The starting design is an antibody Fv modelled against a bacterial DUF2188 domain-containing protein. Its heavy chain sits on a loop near the target's C-terminus, while its light chain lies across the neighbouring strands.

Target: MASREQNEHKFTHWVTLPGGGRRYWLEISGRHGWYARYVKEVDATEQTTRFCQEIYNPSGELVEVHEKFPTDKGHRKVR

Starting design: VH: EVKLVESGGGLVKPGGSLKLSCTASGITLSESFTSWVRQIPEKRLEWVASITVDSDIYYPDSVKGRFTISRDNVRNILYLQMSSLRSEDTALYYCARRSNTDYWGQGTLVTVSS VL: DIVMTQAAFSNPVTLGTSASISCRSTKSDGIYGFGSELYWYLQKPGQSPQLLIYQHPESASGVPDRFSSSGSGTDFTLRISRVEAEDVGVYYCAQEHYDYYTFGGGTKLEIK

Backbone model:
């Protein structure tokens, strides 16, 4: 289980959520202006509640999500 | 308790067909990314099919056009329909549900031999 | 094509010491060019494979902190500190890109 210090080192961005949890993310650039965010959400005790990859097109629109935790759902298109 | 049980393996001639089943309990297959992975005895693991929650399906080139993954959401069963079987398809076939704590079955053996 | 290369055997280690298992891949940027995600699996004797390690950012649930993965680009290392008898088995690296997988050939951990 990762500590807050470990999460702050692994992820370059975060915001506080209602209830004292956090959403962390790390952006990775791809081809032709596409990018991904690896997003980790934790509760107030820093226990992971969600982990996913978000895929954005060059216009900045979220187009796909790969949910990884608590259940891996594979890549799913956003409509 | 999560349990995945593969069945349907056996001996089949080259060019033949076989349908594998994976019966799941303790999880709902329609809500999970699930896959078939095969293992050549004492050799590497090889992924052969995946199906997402939205029923998007993926295959490697080695089996594309010959293998079909499908899911019966009512009976909670994952299938692998194999056709045009070749000797290199001989392997132990696992079904797996991917998560941060993977679940794998025990595997079912498929032997393709003259 | 992605190829994942592992040595078939580790150097034998003494219980309680560290072991390292290497994995090298041909690079793949995937469909969008984000690169690939690296996984480590352990297959204990007579058992099915089990997920052990994410390369980035986190290990699998319930995995002891003595297992760690490091590396970048095409070269990755699984380190096992304080090796226990229960760690015997074959360690596979795997690379995922957009729901596609490629497994390495596996490295058997041997204890002196």
């Amino acid at each position: 289980m990762a500590s807050r210090e470990q999460n702050e080192h692994k992820f370059t961005h975060w915001v506080t959520l209602p209830g004292g949890g956090r959403r962390y993310w790390l952006e990775i650039s791809g081809r032709h202006g596409w990018y991904a965010r690896y997003v980790k959400e934790v509760d107030a005790t820093e226990q992971t509640t969600r982990f996913c990859q978000e895929i954005y097109n060059p216009s900045g629109e979220l187009v796909e999500v790969h949910e990884k935790f608590p259940t891996d759902k594979g890549h799913r298109k956003v409509r | 308790e999560v349990k995945l049980v593969e069945s349907g393996g056996g001996l089949v001639k080259p060019g033949g067909s076989l349908k594998l089943s994976c019966t799941a309990s303790g999880i709902t297959l329609s809500e999970s990314f699930t896959s078939w992975v095969r293992q050549i005895p004492e050799k590497r693991l090889e992924w052969v099919a995946s199906i997402t929650v939205d029923s998007d399906i993926y295959y490697p080139d080695s089996v594309k056009g010959r293998f079909t993954i499908s899911r019966d959401n009512v009976r909670n069963i994952l299938y692998l329909q194999m056709s045009s079987l070749r000797s290199e398809d001989t392997a132990l076939y696992y079904c797996a549900r991917r998560s941060n704590t993977d679940y794998w079955g025990q595997g079912t053996l498929v032997t393709v031999s003259s | 094509d992605i190829v994942m290369t592992q040595a078939a055997f580790s150097n034998p280690v003494t219980l309680g010491t560290s072991a390292s298992i290497s994995c090298r891949s041909t690079k793949s940027d995937g469909i969008y060019g984000f690169g690939s995600e690296l996984y480590w699996y352990l297959q204990k004797p007579g058992q099915s494979p089990q997920l052990l390690i994410y390369q980035h950012p986190e290990s699998a649930s319930g995995v002891p902190d003595r297992f760690s993965s490091s590396g970048s680009g095409t070269d990755f290392t699984l380190r096992i500190s304080r090796v226990e008898a229960e760690d015997v088995g074959v360690y596979y690296c795997a690379q995922e890109h957009y729901d596609y997988y490629t497994f390495g050939g596996g490295t058997k951990l041997e204890i002196k």

Binder residues are marked heavy or light, unmarked residues are the target's, and numbering runs sequentially along each chain. Every structure here, and every gain, loss or tie, is computed rather than measured.

Variant 1 combines heavy D54L, light E37Y and light P57A. The original residues form, respectively, a salt bridge to R76, bonds to Y38 and K68, and a contact with K10. The predicted effect is strongly negative. No reliable pose emerges, though losing two acids that face basic residues is a plausible cause.

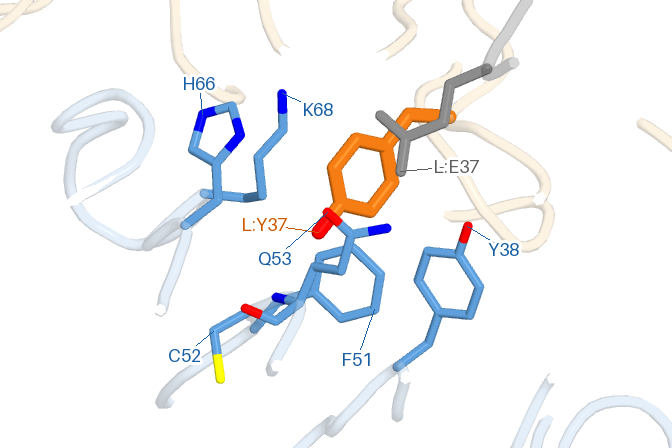
Light E37Y near Y38 and K68, with the old side chain gray, the new one orange and target residues blue. Each close-up shows one of several predicted models, with close polar atoms joined by dashes; the text follows the consensus of the predictions, so the two can differ.

Variant 2 carries heavy S32N, light Y98H and light D99V. The serine grazes T71 and D72, the tyrosine meets E64 and H75, and the aspartate bonds to the H75 backbone. The predicted effect is positive, and this replaces the start as the reference, the best design so far. Light H98 keeps a hydrogen bond to E64 and adds a backbone bond to H75, against which light V99 rests. Heavy S99 and light Y54 gain bonds to D72, suggesting a closer fit along that loop.

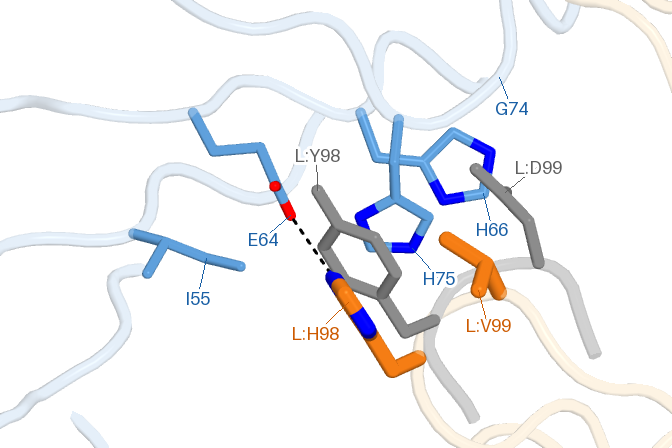
Light Y98H and light D99V beside E64 and H75.

Variant 3 makes heavy V53K and heavy D56E. The valine holds K73, while the aspartate only skims H75 through K77. Here the predicted effect is negative. The K73 contacts persist, but links to D72 and H75 disappear elsewhere, perhaps because a lysine beside K73 unsettles the loop.

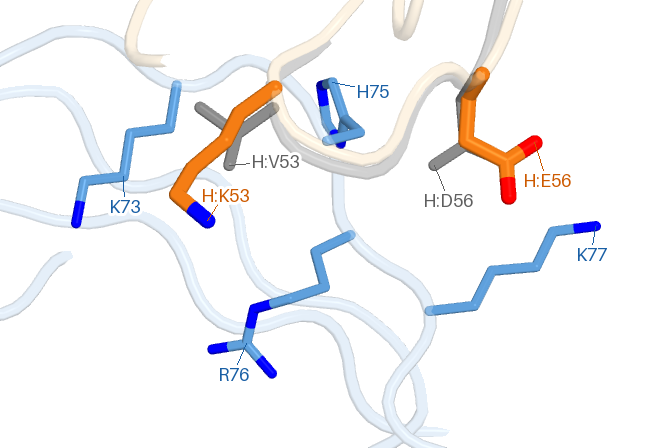
Heavy V53K and heavy D56E with K73, H75, R76 and K77.

Variant 4 pairs heavy T52N, at a contact with G74, with heavy R98G, at a salt bridge to D72. With a positive predicted effect, it becomes the reference. Heavy N52 bonds to the H75 backbone, and although the salt bridge is gone, heavy S99 now bonds to the side chains of H66 and D72. Glycine may give that neighbouring serine room to settle, but neither swap is tested alone.

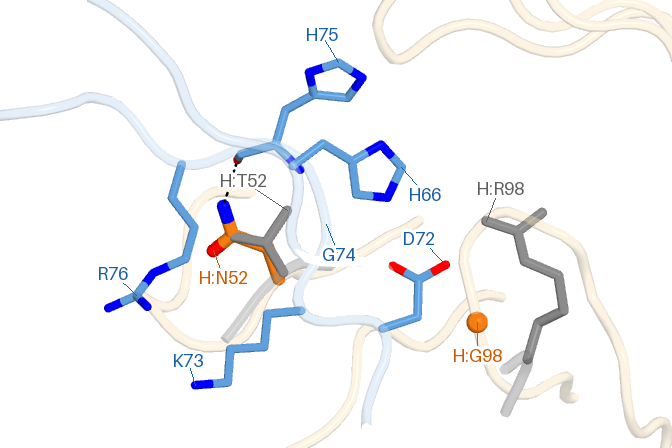
Heavy T52N and heavy R98G with H66, D72 and H75.

Variant 5 introduces heavy T101F, light G30D and light H56M. The threonine has no lasting contact, the glycine's backbone bonds to R31, and the histidine lies against Y38 and F51. The predicted effect is positive, so all three enter the reference. Heavy F101 stays off the target, light D30 keeps the backbone bond, and light M56 merely brushes L26. Light F34 gains contact with S29 and W34, while light E37 loses its bridge to K68. That added packing, or an acid near R31, may account for the gain.

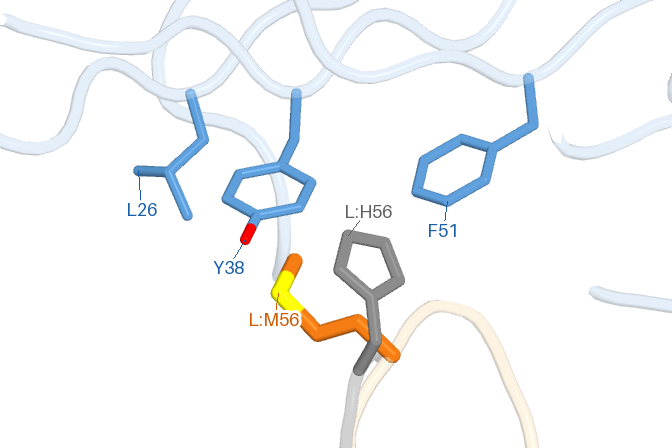
Light H56M among L26, Y38 and F51.

In variant 6, light S59R changes a residue without a steady partner, and light V99N changes one resting on H75. The pair has a negative predicted effect. The asparagine bonds to the H75 backbone, but heavy V53 loses its bond to K73 and packing on S29 and F51 is lost, which may outweigh the new bond.

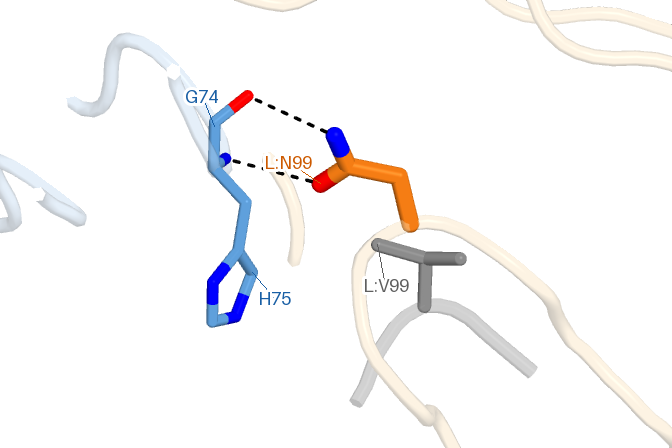
Light V99N next to G74 and H75.

Variant 7 combines heavy F33Y, light I31Y and light V99N. The phenylalanine covers D72 through G74, the isoleucine's backbone bonds to R31, and the valine contacts H75. The predicted effect is strongly negative. Heavy Y33 loses the packing and backbone bond to D72, light Y31 hardly reaches R31, and light N99 stays on H75. The larger side chains may displace backbone pairings on both chains.

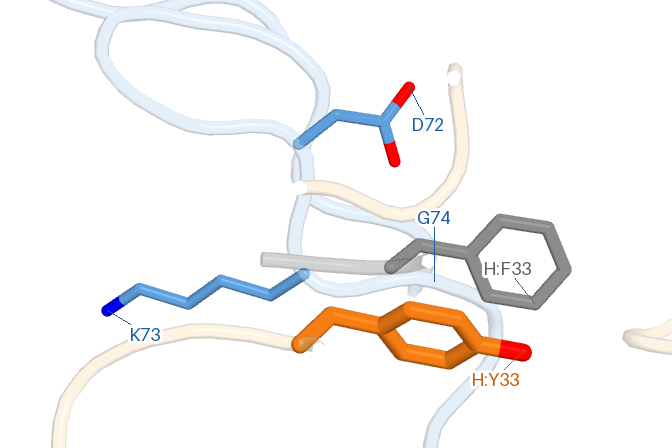
Heavy F33Y with D72, K73 and G74.

Variant 8 tries heavy Y58W, light Y32L and light E58L. Heavy Y58 skims H75; light Y32 lies on W34 and I55 and bonds to R31 and E64; light E58 pairs with K40. The predicted effect is about neutral, and the reference stands. Light L32 retains R31 and W34, light L58 finds L26, and heavy W58 remains peripheral. New nonpolar contacts and a restored K68 bridge may offset the lost polar ones.

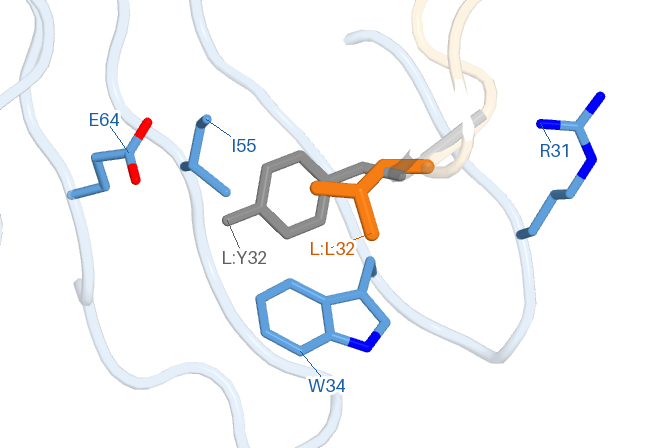
Light Y32L with R31, W34, I55 and E64.

Variant 9 makes heavy N32Y, heavy D54N and heavy Y58F. The aspartate bridges to R76, while the other two only graze the target. Together they have a negative predicted effect. Heavy Y32 gains contact with T71, heavy F58 has no steady partner, and heavy N54 touches R76 without a charge to pair with it, which is the likeliest cost.

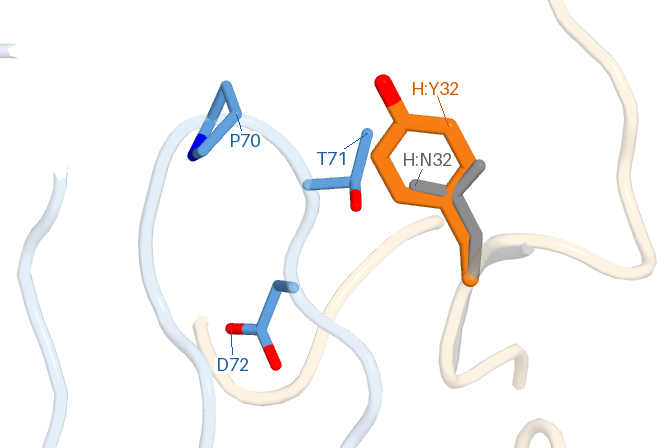
Heavy N32Y beside P70, T71 and D72.

Variant 10 brings heavy G98Y, heavy S99A and light Y32F. The glycine scarcely meets D72, the serine bonds to H66 and D72, and the tyrosine's hydroxyl reaches E64. The predicted effect is large and negative. Those hydrogen bonds vanish, heavy A99 simply leans on D72, and heavy Y98 adds no contact. Since variant 8 tolerates losing the E64 bond, suspicion falls on the heavy swaps.

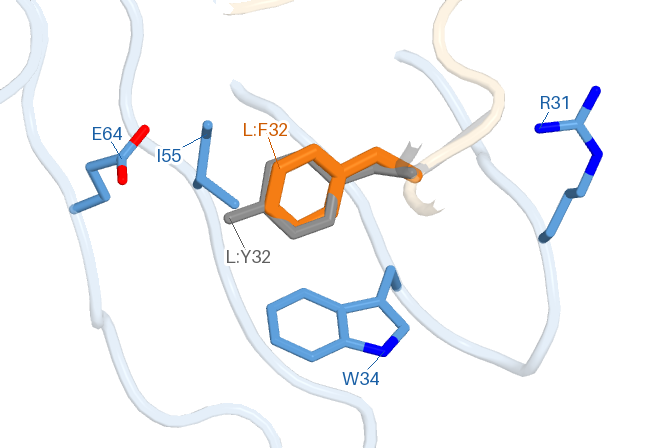
Light Y32F with R31, W34, I55 and E64.

Variant 11 applies light Y32H and light G33K to the tyrosine over W34 and I55 and the glycine skimming S29 through R31. The predicted effect is negative. The lysine reaches W34, but light H32 and light D30 lack the backbone bonds to R31, and light F34 loses some packing. CDR-L1 may need a flexible glycine, a more hydrophobic residue before it, or both.

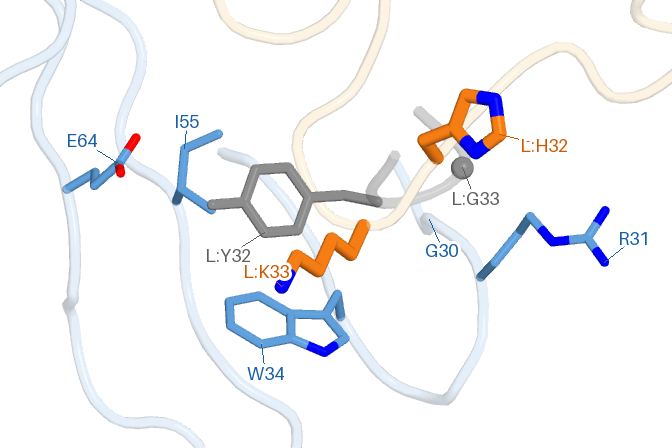
Light Y32H and light G33K near R31, W34 and I55.

Variant 12 contains light I31K and light F34Y. The isoleucine bonds through its backbone to R31, and the phenylalanine nests among S29, G30, W34, Y35, A36 and I55. A negative predicted effect follows. The tyrosine trades S29, G30 and W34 for I28, and the lysine loses the R31 bond. A poorly fitting hydroxyl and charge repulsion could each contribute.

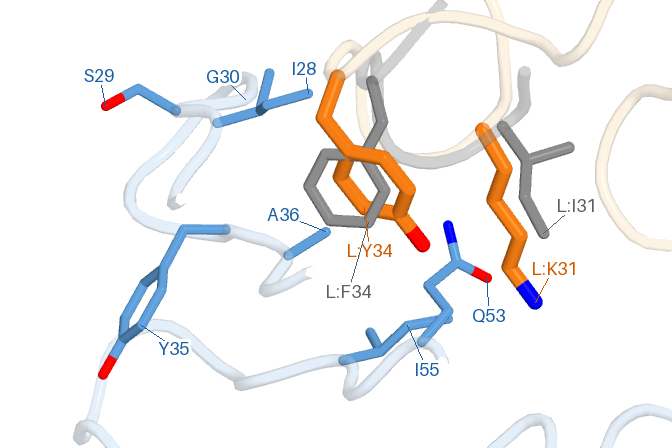
Light F34Y and light I31K with I28, Y35, A36 and I55.

Variant 13 joins heavy V53G, where valine contacts K73 and R76, with heavy S99E, where serine bonds to H66 and D72. The predicted effect is sharply negative. Glycine keeps only its backbone bond. Glutamate gains bonds to H75 but puts its charge close to D72, so repulsion and lost packing probably dominate.

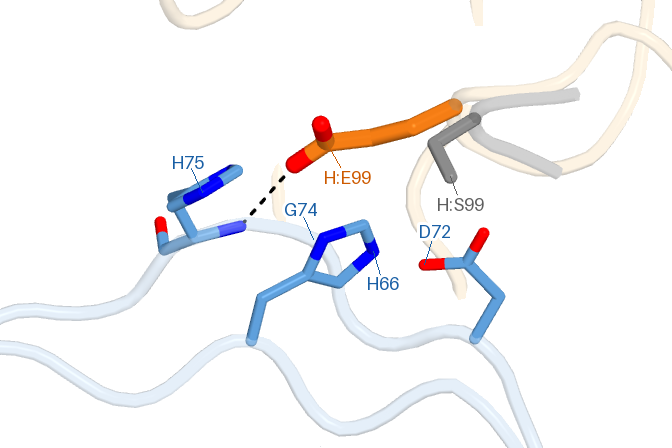
Heavy S99E among H66, D72, G74 and H75.

Variant 14 revisits the same contacts with heavy V53E and heavy S99R. The predicted effect is again strongly negative, although the charges look complementary. With no dependable pose there are no contacts to read, but arginine may be too large for the serine's site.

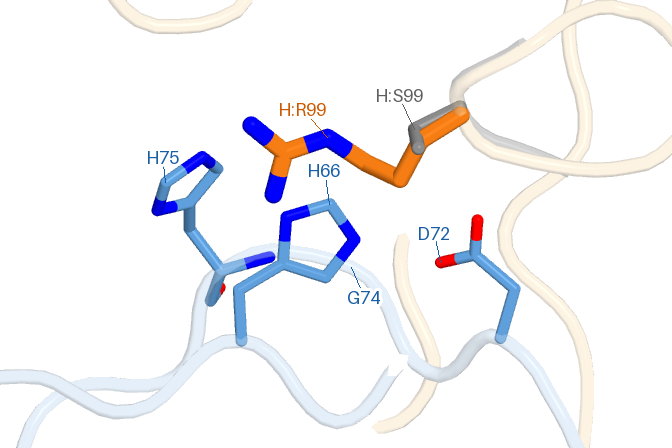
Heavy S99R laid onto the reference pose, with H66, D72, G74 and H75.

Variant 15 combines light I31L, light P57W and light H98T. The isoleucine bonds to R31, the proline touches F51, and the histidine engages E64 and H75. The predicted effect is negative. Leucine preserves the R31 bond, and tryptophan spreads over L26, Y38 and F51, but threonine makes no lasting contact. Losing the histidine's interactions may outweigh the added packing.

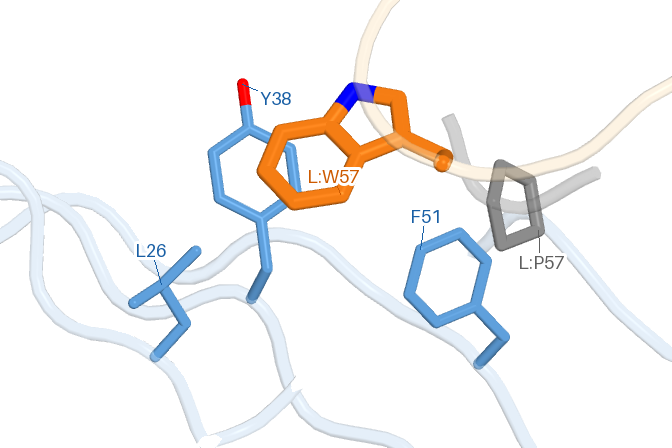
Light P57W with L26, Y38 and F51.

The best design overall is variant 5, carrying heavy S32N, T52N, R98G and T101F with light G30D, H56M, Y98H and D99V. Relative to the start, the predicted effect is strongly positive, and the interface is modelled with moderate confidence.

Final design: VH: EVKLVESGGGLVKPGGSLKLSCTASGITLSENFTSWVRQIPEKRLEWVASINVDSDIYYPDSVKGRFTISRDNVRNILYLQMSSLRSEDTALYYCARGSNFDYWGQGTLVTVSS VL: DIVMTQAAFSNPVTLGTSASISCRSTKSDDIYGFGSELYWYLQKPGQSPQLLIYQMPESASGVPDRFSSSGSGTDFTLRISRVEAEDVGVYYCAQEHHVYYTFGGGTKLEIK

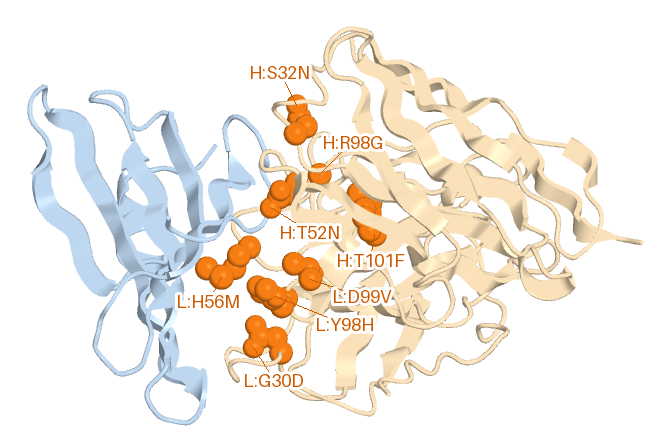
The final complex, with the target pale blue, the binder pale orange and side chains that differ from the start as orange spheres.

Because swaps always come in groups, preferences at single positions are inferences. Along the target's D72 to R76 loop, the predictions favor phenylalanine at heavy 33, asparagine at heavy 52, compact valine at heavy 53 and an acid at heavy 54. They also favor glycine at heavy 98 beside a small, hydrogen-bonding serine at heavy 99, with light H98 and light V99 covering E64 and H75. On the strands, they favor a CDR-L1 whose backbone stays paired with R31, with an aliphatic residue at light 31, tyrosine or perhaps leucine at light 32, glycine at light 33 and phenylalanine at light 34. They disfavor lysines near R31 or K73, removing the acid facing R76, replacing heavy S99, and bulk that costs backbone hydrogen bonds.